The target is an endonuclease/exonuclease/phosphatase from Fimicolochytrium jonesii.

Target sequence: MEPQPTILKLLSWNINAAVEHRAERIAALCDIALQLDPDILCFQEVLSATHDHIQRYLAGDGYNDSGYERGRGLHTVVYVRKHIGADFQTTPLPGRMGRTCIIARCRGVGLTIASCHLESFRHNFERRVEQTRQIDAALQSEQRAVVCGDMNFILPEEAFPPPWRDVGPTEYTYDSLLNTSIRDGFRSRLDRLYVKGVGECDSRLVGSEPVDGMFVSDHFGIYAEIALGATDESIMGRAQ

Starting minibinder: SEREEALEELARLIKQVDSPGDFFARLDAHRSRRAKVRQIIDDSAALYDAIESLFDELGGEQVAKMSDEELLAIFRAA

Predicted starting complex, target first:
């Protein structure tokens, strides 16, 4: 029996649904992801063909995923190693863009992961506030949890509220100065990683260097190692 | 002008979708291809609101039947 990790390896990445070089970009992105040997992958901007491609790429590596509903546009998809075990729940978010939050309850590590893609455009600040509020509320009873994804947070006050801790990289995740595939002049920390009830977290950007002259996405990814501590079976058994 | 060219592209693109949410989600997904259209919308809350109102008042079927000139008149006024 494969032991459960005490440090969780998580990758969150808006993988860019754009058609330009899509097959090459997704292949290179999956190579980067697999080299990290993650326990959990949280991808945003997944399309039908991209989901099929990712599933083939991950086929030998033992992941279950939250699925993709064909005929609907962009998806957020979460992939969890089979030995961890996860129950997936899709939660529609309020707004006009059909955005969702995927909640993965990871039984093997006693941790709940939410991956989301919040409403785009700076004018939608109030819609993102309500989306954030609903995700926070949905996880209110969870003692140990992570929220990650493309938050589209642009204004300084945009954040998840306490008790969430912002443990994501402080650098821009969308950066037109560093990422030459972007032409809009924009730079922001759109992508975030928040935790509650867990130990120390180390995080960094990935995909910030080109592969054969190509950036794999218009977003950099967030790779994190999240300390879960030792399994507390003796305490859990006595605390009944 | 670049703004006028972007408004012309906006008018063509908006007729290809059924809802404002689908339109904006497509712009977000195709940033490099549609950067000029995205920029004029980012620069103008009035234009963003005009696009949503257009769909809310008329519906996607009626928007798809509008001429580019009709749409441009609305967008220039915003």
């Amino acid at each position: 029996m494969e032991p459960q990790p005490t440090i969780l390896k998580l990758l969150s990445w808006n993988i860019n649904a754009a058609v330009e070089h899509r097959a090459e970009r997704i292949a290179a992105l999956c190579d980067i992801a697999l080299q990290l040997d993650p326990d959990i992958l949280c991808f945003q901007e997944v399309l039908s063909a991209t989901h099929d491609h990712i599933q083939r790429y991950l086929a030998g590596d033992g992941y279950n995923d939250s699925g993709y509903e064909r005929g609907r546009g962009l998806h957020t998809v979460v992939y969890v190693r089979k030995h961890i075990g996860a129950d997936f729940q899709t939660t529609p978010l309020p707004g006009r863009m059909g955005r969702t939050c995927i909640i993965a309850r990871c039984r093997g590590v006693g941790l709940t992961i939410a991956s989301c893609h919040l409403e785009s455009f700076r004018h939608n600040f109030e819609r993102r506030v309500e989306q954030t509020r609903q995700i926070d509320a949905a996880l209110q009873s969870e003692q140990r949890a992570v929220v990650c994804g493309d938050m589209n947070f642009i204004l300084p006050e945009e954040a998840f509220p306490p008790p969430w801790r912002d443990v994501g990289p402080t650098e821009y995740t969308y950066d037109s100065l560093l990422n030459t595939s972007i032409r809009d002049g924009f730079r922001s920390r759109l992508d975030r990683l928040y935790v509650k009830g867990v130990g120390e977290c180390d995080s960094r950007l990935v995909g910030s260097e080109p592969v054969d002259g190509m950036f794999v996405s218009d977003h950099f990814g967030i790779y994190a190692e999240i300390a879960l501590g030792a399994t507390d079976e003796s305490i859990m058994g006595r605390a009944q | 002008s670049e703004r006028e060219e972007a408004l012309e592209e906006l008018a063509r693109l908006i007729k290809q979708v059924d809802s404002p949410g689908d339109f904006f989600a497509r712009l977000d997904a195709h940033r490099s291809r549609r950067a000029k259209v995205r920029q004029i919308i980012d620069d103008s809350a009035a234009l963003y609101d005009a696009i949503e109102s257009l769909f809310d008042e008329l519906g996607g079927e009626q928007v798809a039947k509008m001429s580019d000139e009709e749409l441009l008149a609305i967008f220039r006024a915003a």

All structures and binding effects here are computed predictions that only experiments could confirm.

## Design 1: R31M

Problem: Would R31M tighten or loosen the starting binder's grip on the target?

Solution: Loosen it, by prediction. Binder Arg31, in helix 3, lies against target Tyr174, whereas the methionine variant has no reliably modelled placement. Arginine's charged tip may supply something a nonpolar chain cannot. The starting design remains the reference, the best so far, on which each new substitution is made.

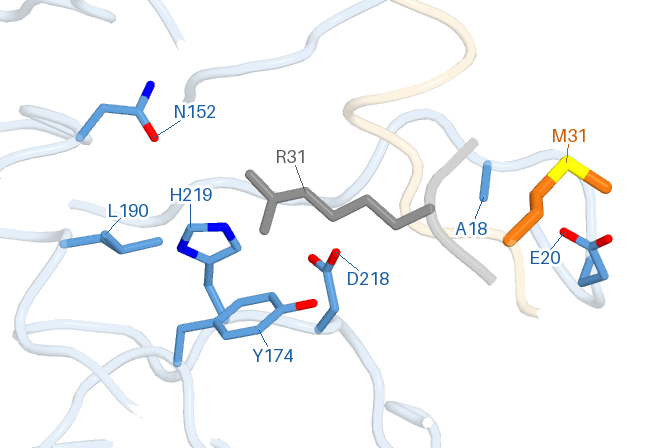
R31M near target Glu20, Tyr174 and Asp218, with the old side chain gray, the new one orange and target residues blue. These views use one predicted model apiece and draw its polar contacts as dashes; the text goes by what most predictions agree on, which may be fewer bonds.

## Design 2: E52L

Problem: How does E52L alter the way the binder recognises the target?

Solution: Predicted recognition improves greatly. Binder Glu52, in helix 4, forms salt bridges with target Arg96 and Arg127. Leucine instead rests against Arg96, probably suiting its hydrocarbon stem.

The binder also shifts. Its Asp28 meets target Leu74, its Ala29 makes a backbone hydrogen bond with target Val19, and its Arg31 leaves target Tyr174 and pairs with target Glu45. Binder Leu27 loses target Phe121, and Asp28 loses its hydrogen bond to target Ser120. The gain may owe much to this repositioning. E52L is carried into the new reference.

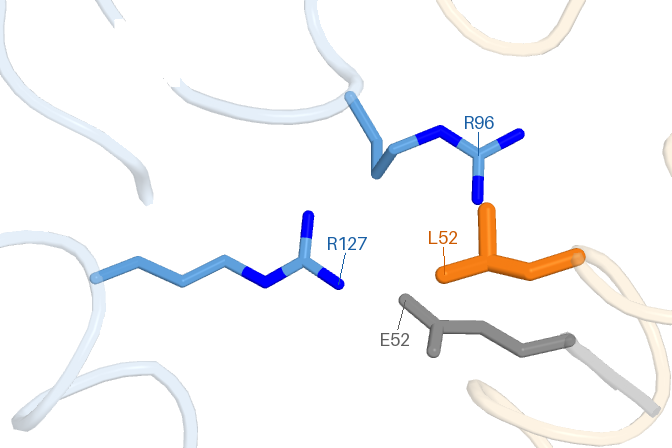
E52L beside target Arg96 and Arg127.

## Design 3: L52K

Problem: Does L52K damage the interface between binder and target?

Solution: Yes, predicted binding suffers badly. Leucine's contact with target Arg96 gives way to an uncertain binding arrangement. Lysine would bring a positive charge near target Arg96 and Arg127, so repulsion is a likely cause. The reference keeps Leu52.

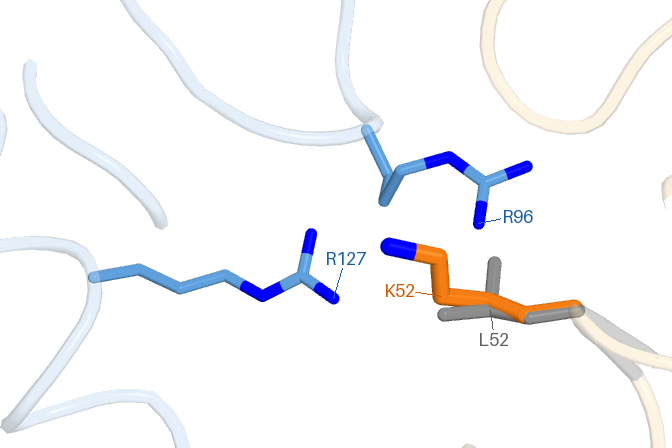
L52K laid onto the reference pose, with target Arg96 and Arg127.

## Design 4: D56Y

Problem: Could D56Y cost the binder some of its grip?

Solution: Yes, the modelled grip loosens sharply. Binder Asp56, in helix 4, forms a salt bridge with target Arg96, and with tyrosine the binder cannot be placed with confidence. A bulky, neutral ring presumably cannot replace that charge pairing. Asp56 stays.

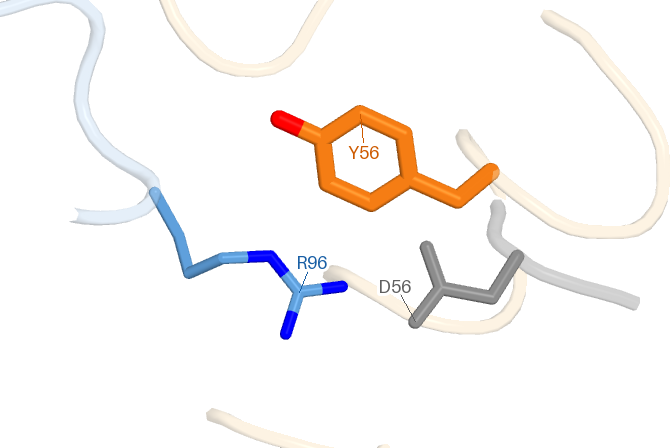
D56Y beside target Arg96.

## Design 5: L52F

Problem: Would L52F strengthen or weaken the hold on the target?

Solution: Weaken it, according to the prediction. Phenylalanine lies against target Arg96 as leucine does, but binder Asp28 loses its salt bridge with target Arg99. The larger, flat ring may seat the binder less well, which suggests that shape matters alongside nonpolar character. Leu52 is retained.

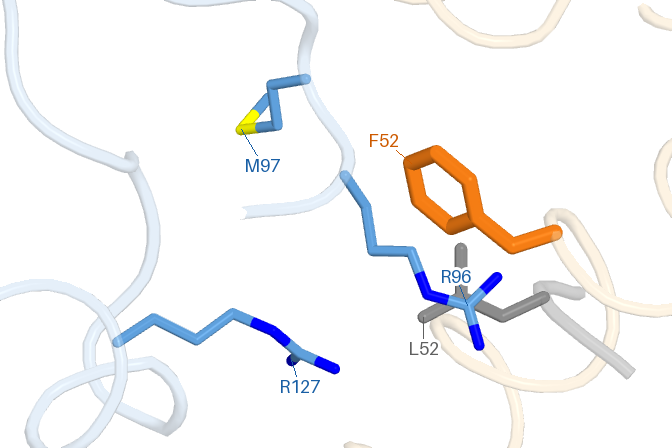
L52F with target Arg96, Met97 and Arg127.

## Design 6: S44F

Problem: How does S44F affect recognition of the target?

Solution: Predicted recognition is about the same. Binder Ser44, in a loop, only grazes target His123, and phenylalanine makes no lasting contact. The ring apparently finds no surface to cover. The reference is unchanged.

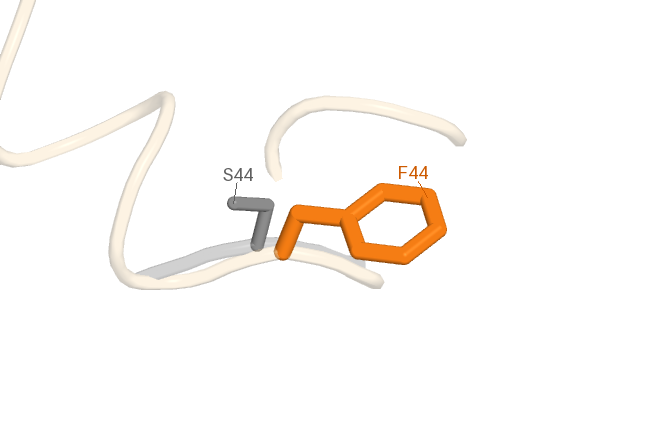
S44F, with no target residue close enough to be drawn.

## Design 7: S44N

Problem: Can you tell whether S44N damages the interface?

Solution: It does, with a large predicted loss of binding. Serine's glancing contact with target His123 is replaced by a complex too uncertain to interpret. The contacts do not explain this, especially as the larger phenylalanine is tolerated. The binder keeps Ser44.

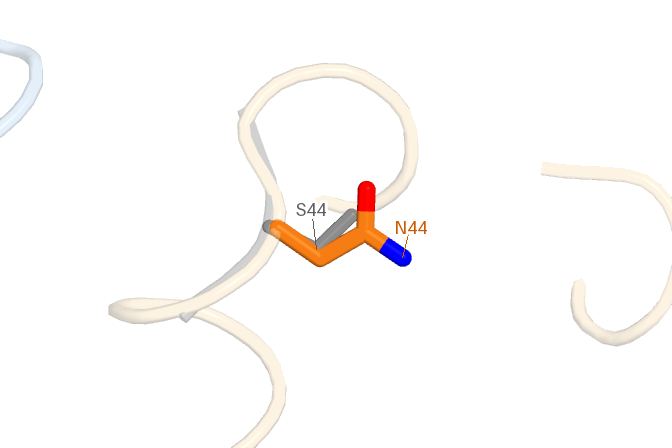
S44N laid onto the reference pose, with no target residue near enough to show.

## Design 8: Q39M

Problem: Could Q39M cost the binder some of its hold?

Solution: No, the computed hold stays much as before. Neither glutamine nor methionine at this helix 3 position touches the target consistently, so there is probably little to gain or lose. The substitution is not kept.

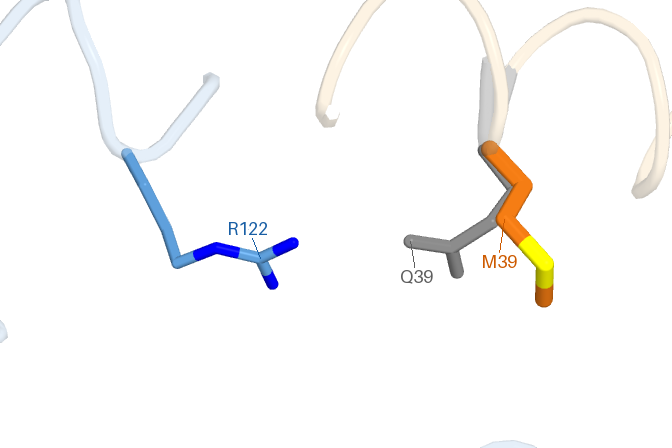
Q39M near target Arg122.

## Design 9: I41N

Problem: Would I41N tighten or loosen the grip?

Solution: Loosen it greatly, in the model. Binder Ile41, in helix 3, presses against target Phe121 and makes a backbone hydrogen bond to target His123. With asparagine, no dependable binding position emerges. A polar amide is probably a poor partner for the nonpolar ring of Phe121. Ile41 stays.

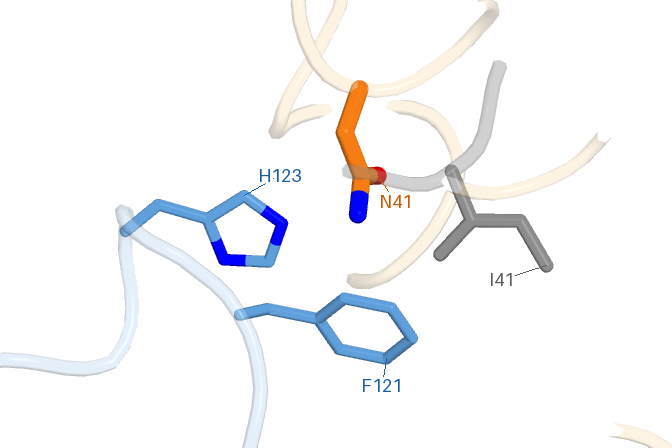
I41N laid onto the reference pose, with target Phe121 and His123.

## Design 10: A45E

Problem: How does A45E alter recognition?

Solution: Predicted recognition becomes far worse. Binder Ala45, in helix 4, sits against target His123, while the glutamate variant has no trustworthy fit. A spot that suits a methyl group may lack room for a longer, charged side chain. The reference keeps Ala45.

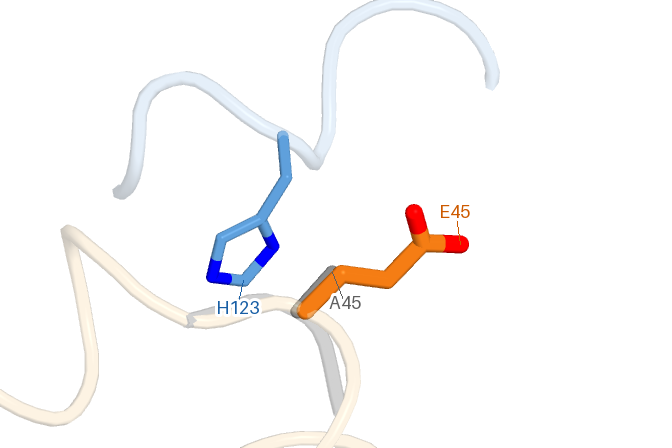
A45E laid onto the reference pose, beside target His123.

## Design 11: Y48R

Problem: Does Y48R harm the interface?

Solution: Yes, binding is expected to suffer severely. Binder Tyr48, in helix 4, contacts target Phe121, His123 and Asn124, and hydrogen-bonds to Asn124. Arginine leaves the binder's placement unresolved. It likely sacrifices aromatic packing while adding positive charge near target Arg96 and Arg127. Tyr48 is retained.

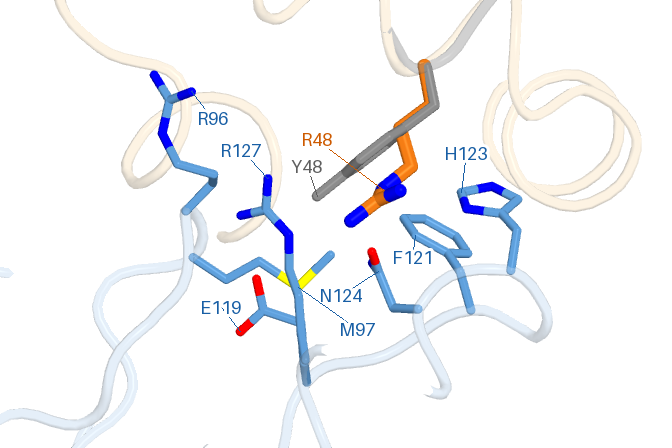
Y48R laid onto the reference pose, among target Arg96, Phe121, His123, Asn124 and Arg127.

## Design 12: A29I

Problem: Could A29I cost the binder some of its grip?

Solution: No, the predicted grip tightens greatly. Binder Ala29, in helix 2, shares a backbone hydrogen bond with target Val19. Isoleucine preserves that bond and also reaches target Leu47, probably burying more nonpolar surface. A29I joins E52L in the new reference.

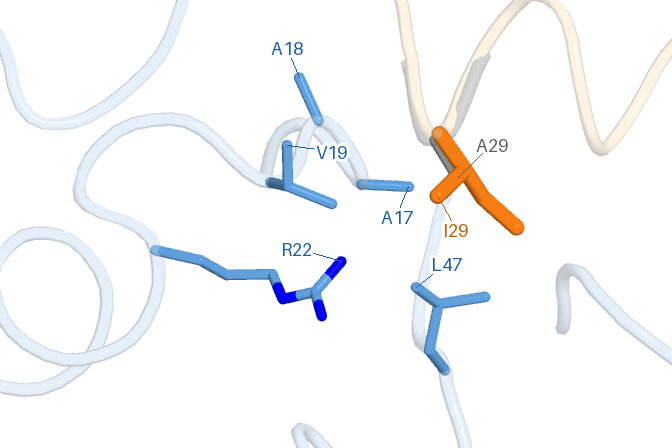
A29I with target Ala18, Val19, Arg22 and Leu47.

## Design 13: P20I

Problem: Would P20I strengthen or weaken the hold?

Solution: Weaken it greatly, by prediction. Proline and isoleucine at this helix 2 position both just brush target Arg96, but the substitution costs neighbouring binder Gly21 its backbone hydrogen bond with Arg96. Proline's rigid ring may hold the backbone in the shape that bond needs. Pro20 stays.

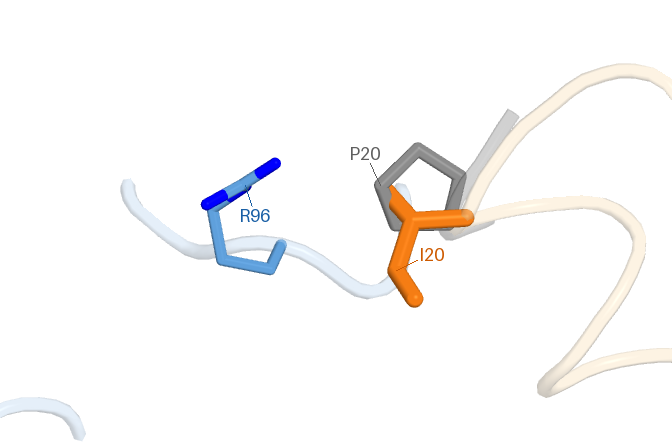
P20I near target Arg96.

## Design 14: D42E

Problem: How does D42E change the way the target is recognised?

Solution: Computed recognition is essentially unchanged. Binder Asp42, in helix 3, touches target Phe121 and hydrogen-bonds to the backbone of target Arg122. The longer glutamate keeps only the Phe121 contact, while binder Pro20 settles against target Arg96. Loss and gain may cancel. The reference keeps Asp42.

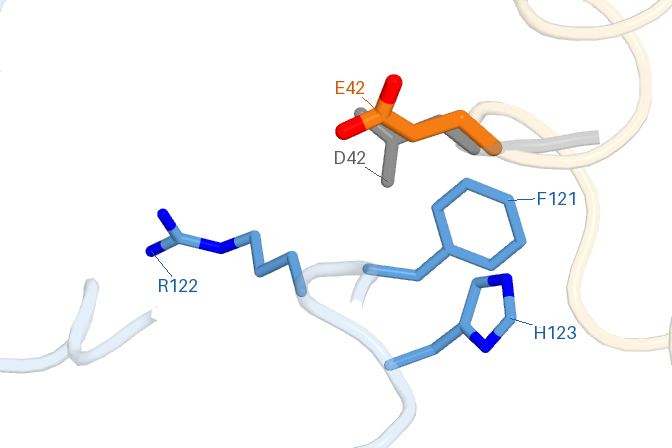
D42E with target Phe121, Arg122 and His123.

## Design 15: L52E

Problem: Can you tell whether L52E damages the interface?

Solution: It does, and predicted binding falls steeply. Glutamate regains its salt bridges with target Arg96 and Arg127, and the binder shifts. Its Leu27 returns to target Phe121, and its Asp28 trades target Leu74 for target Ser120. Backbone hydrogen bonds from binder Gly21 to target Arg96 and from binder Ile29 to target Val19 disappear. The salt bridges seem to favor a poorer overall fit, so Leu52 stays.

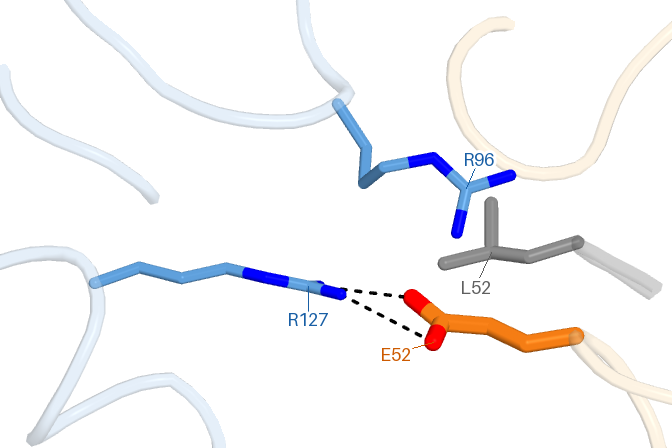
L52E beside target Arg96 and Arg127.

## What the target wants

The best design carries A29I and E52L and is predicted to bind far better than the starting one, with a confidently modelled interface.

Final sequence: SEREEALEELARLIKQVDSPGDFFARLDIHRSRRAKVRQIIDDSAALYDAILSLFDELGGEQVAKMSDEELLAIFRAA

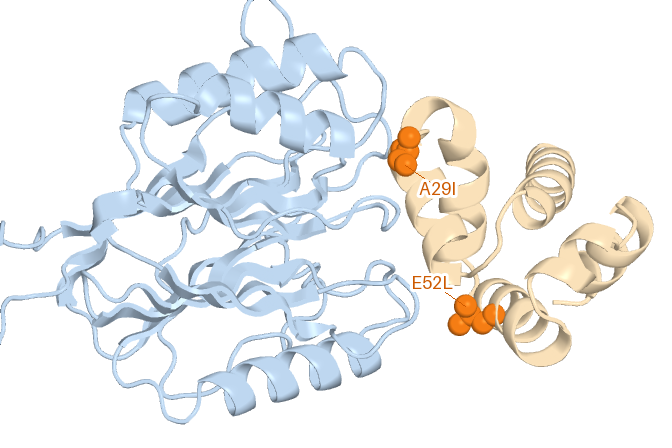
The final complex, with the target pale blue, the binder pale orange and the A29I and E52L side chains as orange spheres.

The predictions favor branched, nonpolar side chains at two binder positions: isoleucine at 29 against target Leu47, and leucine at 52 against target Arg96. They also favor engaging Arg96 through the binder's acidic Asp56 and the backbone of its Gly21, with Pro20 alongside.

Around target Phe121 and His123, they favor a nonpolar Ile41, a small Ala45 and an aromatic Tyr48 on the binder. They prefer arginine to methionine at binder position 31, which in the final model pairs with target Glu45 and Asp218. Binder Phe24, Asp28, Ser32 and Arg38 also make contacts, but no substitution tests them.

The predictions disfavor charge of either sign or a phenylalanine at binder position 52, loss of the acid at 56, and the polar or charged replacements tried at 41, 45 and 48. Q39M, D42E and S44F offer no clear gain, while P20I and S44N warn that even a residue with little target contact can be costly to change.